The target is a glycosyltransferase family 2 protein from Escherichia coli.

Target sequence: MRKYENNIVISVIIPTYNNDKTIIEAIQSIVNVEMPVKYEVLVIDDGSVDQTSNLIAEYISQRKDNTIKYFLSKKTVV

Starting nanobody, numbered sequentially along its chain: QVQLQESGGGLVQAGGSLRLSCTVSGRISDTSILGWFRQAAGKGREFVAAMLWSDGRTYHTDSVKGRFTISKDSAKNTMYLQMNSLKPEDTAVYYCAHEDYDKDGGISFNFDNWGQGTQVTVSS

Here is the predicted structure of the unmutated complex.
Amino acid sequence: MRKYENNIVISVIIPTYNNDKTIIEAIQSIVNVEMPVKYEVLVIDDGSVDQTSNLIAEYISQRKDNTIKYFLSKKTVV
Amino acid sequence: QVQLQESGGGLVQAGGSLRLSCTVSGRISDTSILGWFRQAAGKGREFVAAMLWSDGRTYHTDSVKGRFTISKDSAKNTMYLQMNSLKPEDTAVYYCAHEDYDKDGGISFNFDNWGQGTQVTVSS
């Protein structure tokens, strides 16, 4: 964590793989709730090959904050 | 800090092609992501595509999938957007953008370093 900007209290982890129908709704269910503490959302993509990664990138890029972070695994898909 | 300069915009007929260039002055780090955004008149800026510089992984918005291809030339510090099958709704100012991300902190896609933009106009 950067020393200046964040006192993150809660990290919400959303693991995902090939969930292009549901991933945005899952993220929205967290970020649309008013929380009394500073939080972040960590989306862990285990190597999706459908539209999951593109939907996440588009969704996050339209936001004006750093609440959501995206992690992509390099693992080979089946 | 890197500086970004777009080029390659212009007027093209529907169905045509253009290639945009984004030249980066300065060192591009191993944890850089470069992106293309566009803004049509009277609308908000929207995401088009992005690329992780070091490993070449790419992302696209759904509306350009199959028509636009993002690529790079590392020797020239240049990112490209190849735009094929252009439609009038692709008319916009196209911006190159850059983010340095923390490898352990994830990618925010919250680009805070921008070029000045290049106009693309697609006539029907």

All structures and outcomes here are computed predictions, not laboratory measurements.

## Mutant 1

Problem: In the binder's CDR3 loop, Gly106 grazes target Lys69, Tyr70 and Phe71, while Asn110 hydrogen-bonds to target Asn66. What does Gly106Ala + Asn110Glu do?

Solution: Computed binding goes down sharply, and no reliable pose emerges. The loop may need glycine's flexibility, or target Asp65 may repel the glutamate.

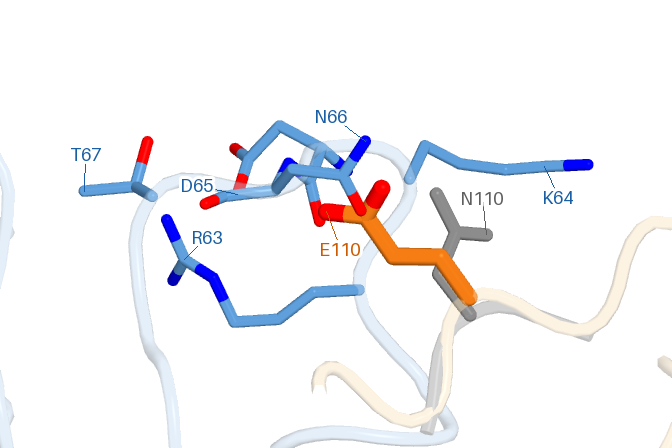
Asn110Glu near target Asp65 and Asn66, with the old side chain gray, the new one orange and target residues blue. Here and below, any dashes link polar atoms that lie close in one sampled model; the text goes by what most predictions agree on, which may be fewer bonds.

## Mutant 2

Problem: Binder Tyr59, in CDR2, rests against target Ser53, Ala57 and Tyr70, and binder Gly105 brushes target Lys69 and Phe71. How does Tyr59His + Gly105Phe fare?

Solution: It is predicted to bind worse, and its placement is uncertain. The smaller, more polar histidine may cover this partly nonpolar patch poorly, though the added phenylalanine could also be responsible.

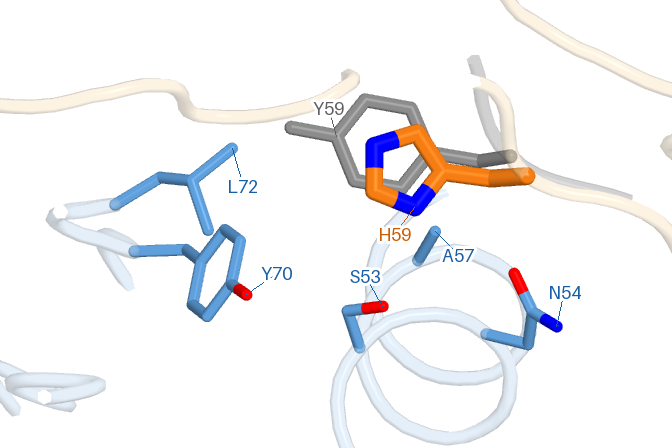
Tyr59His beside target Ser53, Ala57 and Tyr70.

## Mutant 3

Problem: Binder Ile28, in CDR1, has no lasting target contact, while Asn110 bonds to target Asn66. What follows from Ile28Leu + Asn110Gln?

Solution: Computed binding goes up, making this the parent, the design on which further swaps are made and judged. Leu28 stays out of contact. Gln110 hydrogen-bonds to the backbone of target Ile60 and Arg63 and leans on Asp65. Its extra methylene plausibly brings the amide within reach, although neither swap is tested alone.

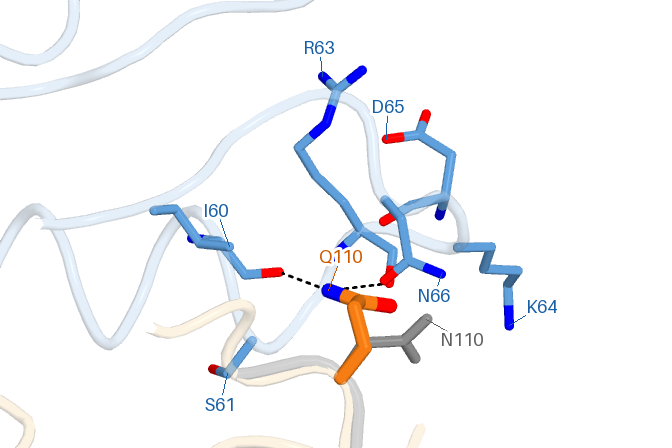
Asn110Gln among target Ile60, Arg63, Asp65 and Asn66.

## Mutant 4

Problem: Binder Arg57, in CDR2, touches target Leu72 and the like-charged Lys74. Binder Phe109, in CDR3, nestles against target Ala57, Ile60, Ser61 and Tyr70. Does Arg57Val + Phe109Leu help or hurt?

Solution: The pair is predicted to impair binding greatly, leaving no convincing pose. Any relief from charge repulsion is probably outweighed by the packing lost with smaller side chains.

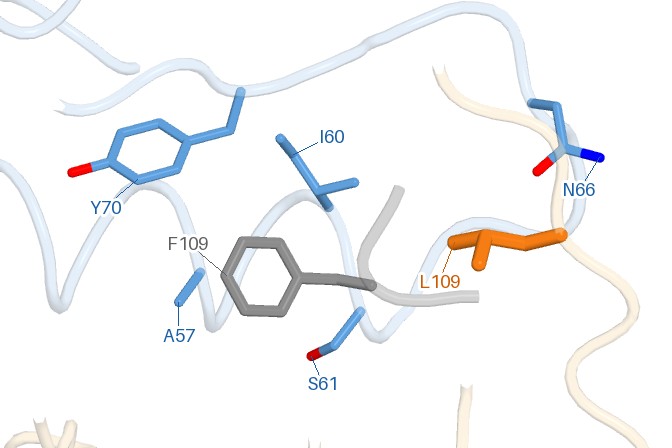
Phe109Leu against target Ala57, Ile60, Ser61 and Tyr70.

## Mutant 5

Problem: Binder Thr58 skims target Asn54, and binder Ser108 lies against target Lys69. What happens with Thr58Ser + Ser108Met?

Solution: The mutant is predicted to bind far worse and cannot be placed reliably. Methionine may be too bulky where CDR3 meets the target's strand.

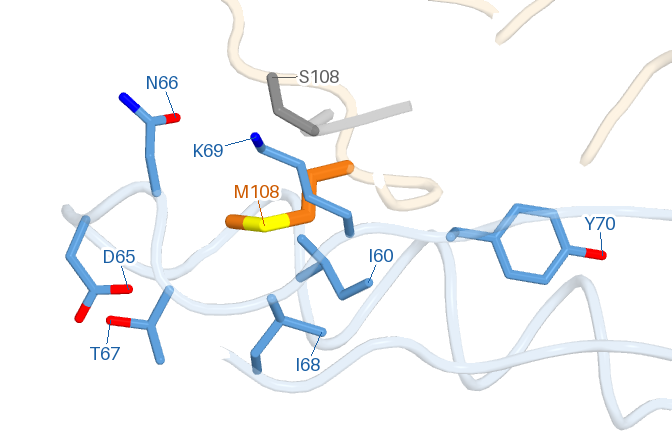
Ser108Met near target Ile68, Lys69 and Tyr70.

## Mutant 6

Problem: Binder Arg57 contacts target Leu72 and Lys74, and binder Tyr59 covers target Ser53, Ala57 and Tyr70. What is the effect of Arg57Asn + Tyr59Pro?

Solution: Computed binding goes down. Neither new residue holds a contact, and the binder shifts. Target Glu58 loses its hydrogen bond from binder Thr61 and ends up near the like-charged binder Glu46. Lost packing, perhaps with backbone distortion from proline, is a likely cause.

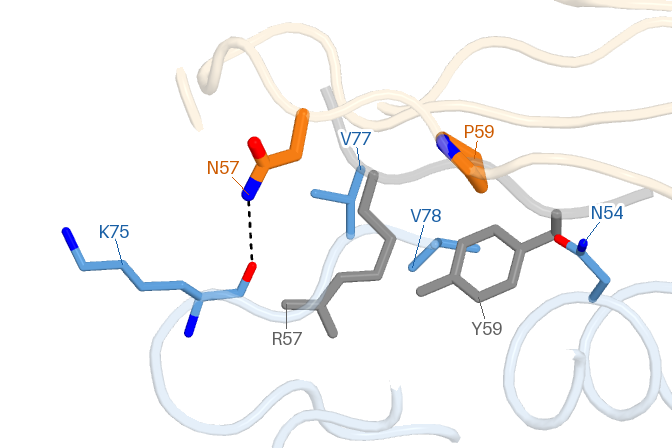
Arg57Asn + Tyr59Pro with target Asn54, Lys75, Val77 and Val78.

## Mutant 7

Problem: Binder Arg57 lies along target Leu72 and Lys74, while Gly105 hardly reaches target Lys69 and Phe71. How does Arg57Met + Gly105Leu compare with the parent?

Solution: It is predicted to bind much worse. In a shifted pose, Leu105 meets target Phe71, and target Lys74 grazes Met57 and forms a salt bridge with binder Asp55. However, binder Tyr59 leaves target Ala57 and Tyr70, which may cost more than the new contacts repay.

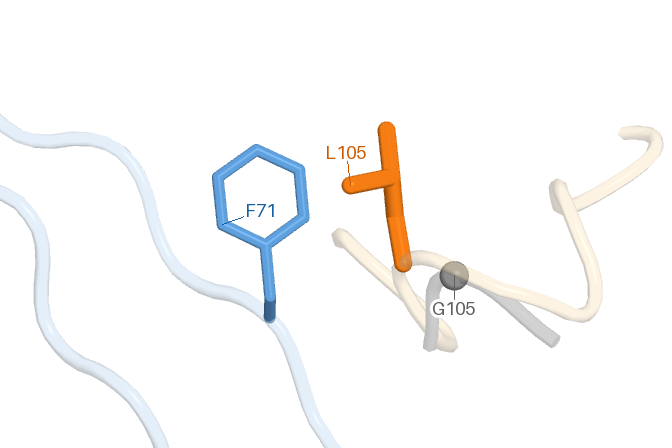
Gly105Leu beside target Phe71.

## Mutant 8

Problem: Neither Tyr101 nor Lys103, in the binder's CDR3, touches the target consistently. What does Tyr101Lys + Lys103Pro do?

Solution: The pair is predicted to improve binding, and the mutant becomes the parent. The new residues also lack steady contacts, but binder Asp102 and Asp104 now form salt bridges with target Lys69, which leaves binder Ser108. Proline may stiffen the loop in a shape that presents these acids, though Lys101 could contribute.

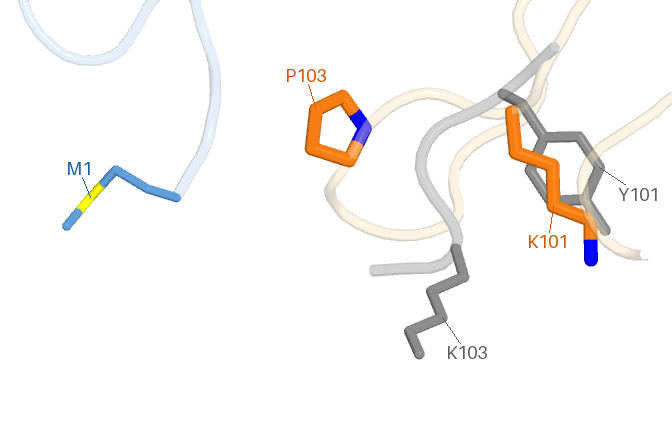
Tyr101Lys + Lys103Pro with target Met1.

## Mutant 9

Problem: Binder Ser108 now just brushes target Ile60 and Ile68, and Phe109 sits against target Ala57, Ile60, Ser61 and Tyr70. How does Ser108Tyr + Phe109Tyr fare?

Solution: Computed binding drops steeply, with no dependable pose. A ring at 108 may crowd the interface, and a hydroxyl at 109 may be buried without a partner.

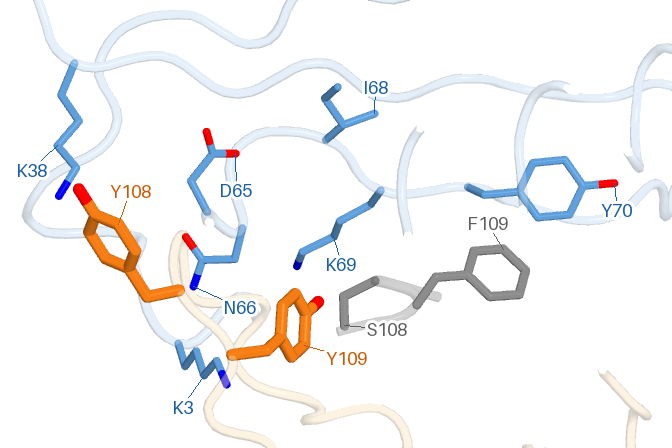
Ser108Tyr + Phe109Tyr near target Asn66, Ile68, Lys69 and Tyr70.

## Mutant 10

Problem: Binder Asp104 pairs with target Lys69 and touches Phe71, while binder Gln110 bonds to the target backbone at Ile60 and Arg63. What comes of Asp104Tyr + Gln110Asn?

Solution: These swaps are predicted to impair binding severely. Tyr104 only grazes Phe71, and Asn110 bonds instead to target Asn66 and the Asp65 backbone. Both the lost salt bridge and the amide's shorter reach may matter.

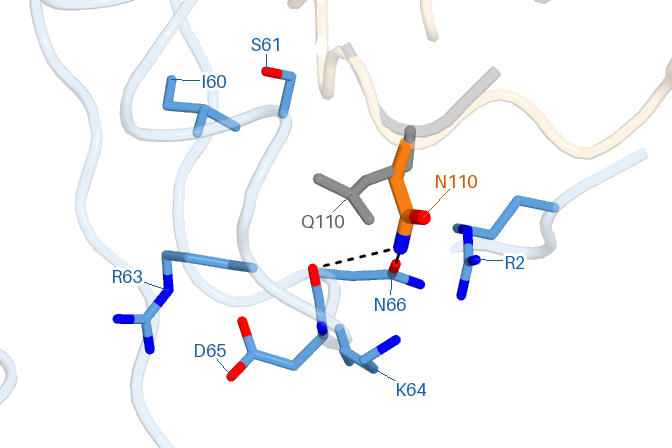
Gln110Asn among target Ile60, Arg63, Asp65 and Asn66.

## Mutant 11

Problem: Binder Leu52, in CDR2, has no regular target contact, and Gln110 engages the backbone of target Ile60 and Arg63. Does Leu52Arg + Gln110Arg help or hurt?

Solution: Computed binding goes far down. Arg52 skims target Leu72. Arg110 lies along target Lys64, Asp65 and Asn66, bonding to Asn66 and the backbone of Arg63 and Lys64. The Ile60 bond is gone, but these otherwise ample contacts do not explain so large a fall.

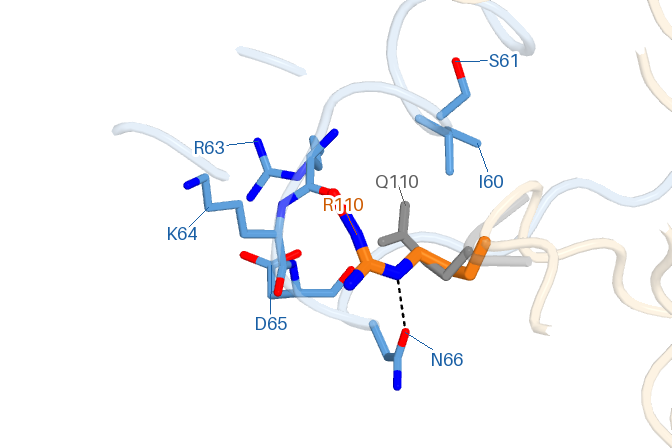
Gln110Arg alongside target Ile60, Arg63, Lys64, Asp65 and Asn66.

## Mutant 12

Problem: Binder Arg57 rests on target Leu72, and binder Phe109 on target Ala57, Ile60, Ser61 and Tyr70. What happens with Arg57Phe + Phe109Gly?

Solution: The mutant is predicted to bind far worse, and its pose is unresolved. Glycine probably leaves a hydrophobic gap that a ring at 57 cannot make up for.

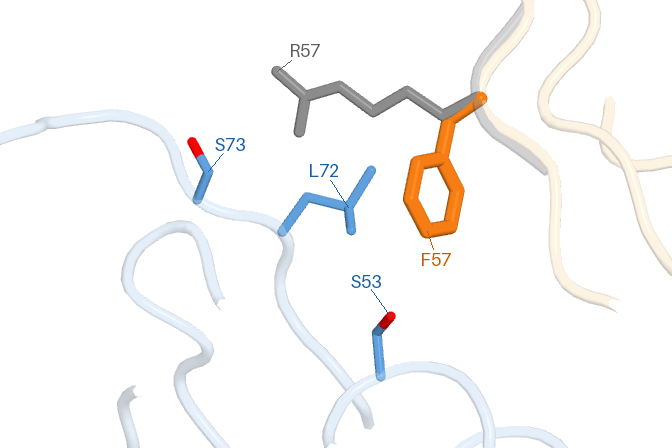
Arg57Phe near target Ser53, Leu72 and Ser73.

## Mutant 13

Problem: Binder Tyr59 covers target Ser53, Ala57 and Tyr70, while binder Asp104 bridges to target Lys69 and touches Phe71. What does Tyr59Gly + Asp104Gly do?

Solution: A large drop in computed binding follows, without a trustworthy pose. Removing both the ring and the charge likely strips away useful contacts and may loosen both loops.

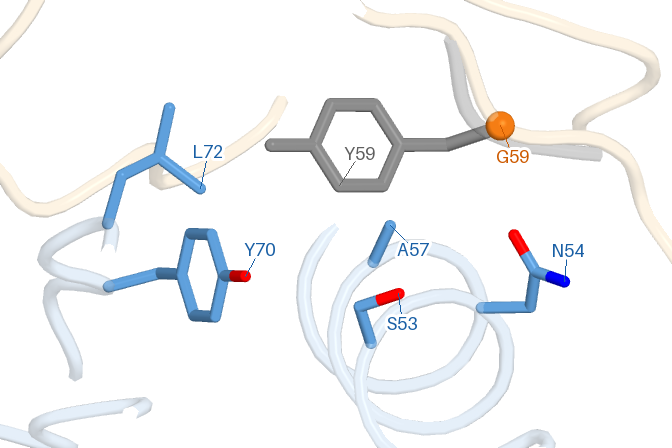
Tyr59Gly beside target Ser53, Ala57 and Tyr70.

## Mutant 14

Problem: Binder Tyr59 contacts target Ser53, Ala57 and Tyr70, and binder Asp102 forms a salt bridge with target Lys69. How does Tyr59Phe + Asp102Glu fare?

Solution: It is predicted to bind better and becomes the parent. Phe59 keeps the same neighbors, while Glu102 touches Lys69 without the salt bridge. The contacts do not explain the gain, though shedding the hydroxyl might make the ring easier to bury.

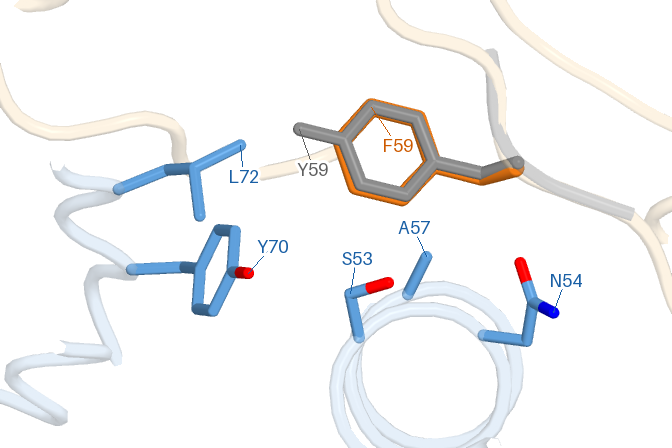
Tyr59Phe against target Ser53, Ala57 and Tyr70.

## Mutant 15

Problem: Binder Phe109 meets target Ala57, Ile60, Ser61 and Tyr70, while Asp112, further along CDR3, makes no stable contact. What follows from Phe109Tyr + Asp112Trp?

Solution: Computed binding falls heavily, and no clear pose is found. Tyr109 has now fared badly with different partners, suggesting that its hydroxyl is unwelcome, although Trp112 may do harm too.

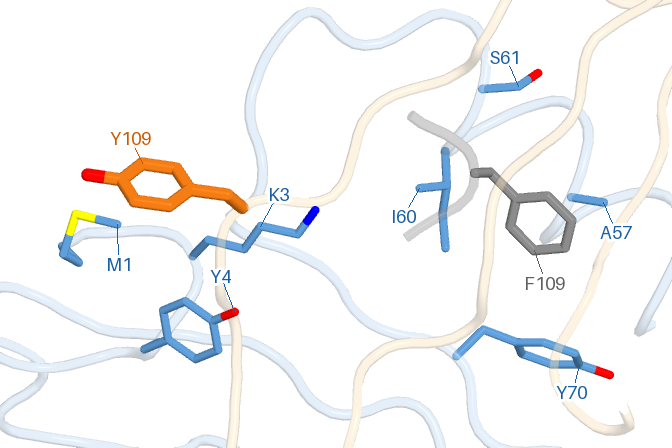
Phe109Tyr near target Ala57, Ile60, Ser61 and Tyr70.

## Mutant 16

Problem: Binder Phe59 spans target Ser53, Ala57 and Tyr70. Binder Ile107 also touches Tyr70, and their backbones share a hydrogen bond. What is the effect of Phe59Leu + Ile107Met?

Solution: The pair is predicted to impair binding greatly. Met107 preserves the old contacts, and binder Arg57 gains a bond to the target Leu72 backbone. Leu59 keeps Ser53 and Ala57 but loses Tyr70, which points to missing aromatic packing as a likely cause.

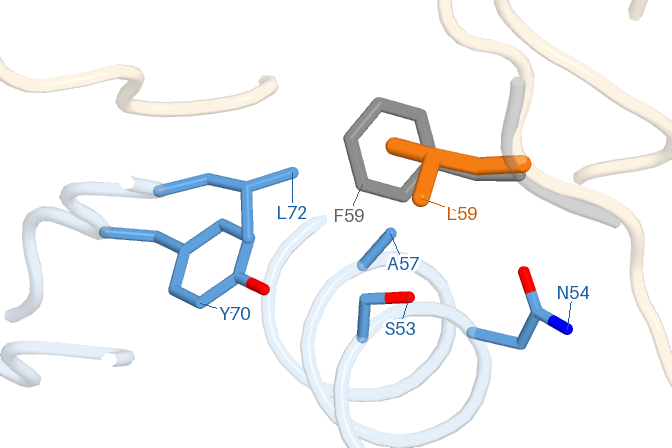
Phe59Leu with target Ser53, Ala57 and Tyr70.

## Mutant 17

Problem: Binder Asp104 pairs with target Lys69 and leans on Phe71, and binder Phe109 fits against target Ala57, Ile60, Ser61 and Tyr70. What does Asp104Phe + Phe109Ile do?

Solution: This mutant is predicted to bind much worse, with no settled placement. Phenylalanine cannot form the salt bridge, and branched isoleucine probably substitutes poorly for a flat ring.

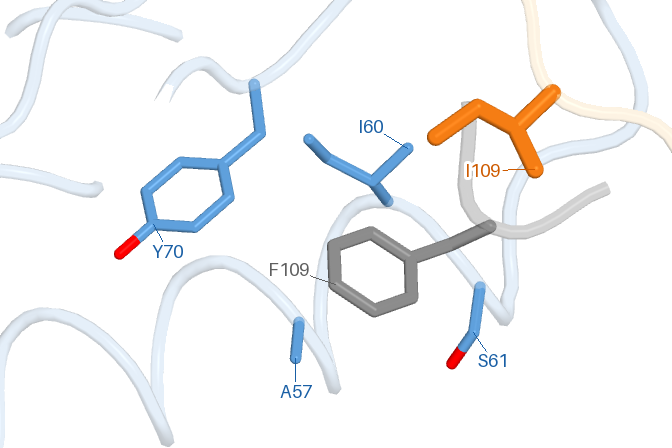
Phe109Ile against target Ala57, Ile60, Ser61 and Tyr70.

## What the target wants

The best design is mutant 14, carrying Ile28Leu + Tyr59Phe + Tyr101Lys + Asp102Glu + Lys103Pro + Asn110Gln. It is predicted to bind far better than the start, with a confidently modelled interface.

Final sequence: QVQLQESGGGLVQAGGSLRLSCTVSGRLSDTSILGWFRQAAGKGREFVAAMLWSDGRTFHTDSVKGRFTISKDSAKNTMYLQMNSLKPEDTAVYYCAHEDKEPDGGISFQFDNWGQGTQVTVSS

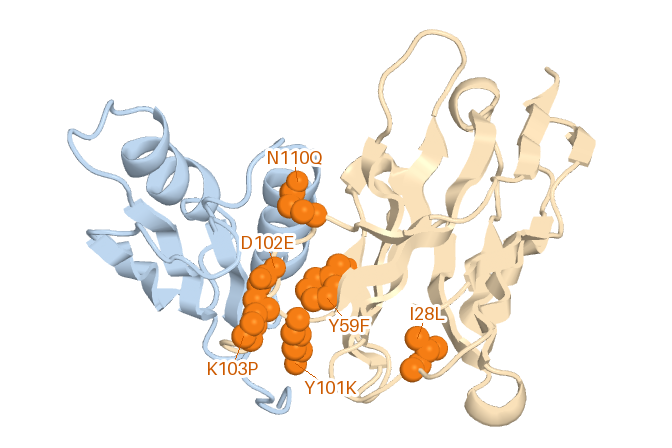
The final complex, with the target pale blue, the binder pale orange and side chains that differ from the start as orange spheres.

Because every mutant combines swaps, preferences at single positions are inferences. The predictions favor phenylalanine at binder positions 59 and 109, against Ala57 in the target's helix and Tyr70 in its strand. They also favor glutamine at 110 to reach the target backbone, and acids at 102 and 104 near target Lys69, perhaps positioned by Lys101 and Pro103.

Supporting contacts persist in the best design. Binder Arg57 touches target Leu72 and bonds to Ser53, and binder Ile107 pairs backbones with target Tyr70. Framework residues Phe37, Phe47, His60 and Thr61 hold the target's helix, though no swap tests them.

The predictions disfavor mutants that replace Arg57, Asp104 or Phe109, remove the six-membered ring at 59, put a charge at 110, or enlarge the small residues at 105, 106 and 108.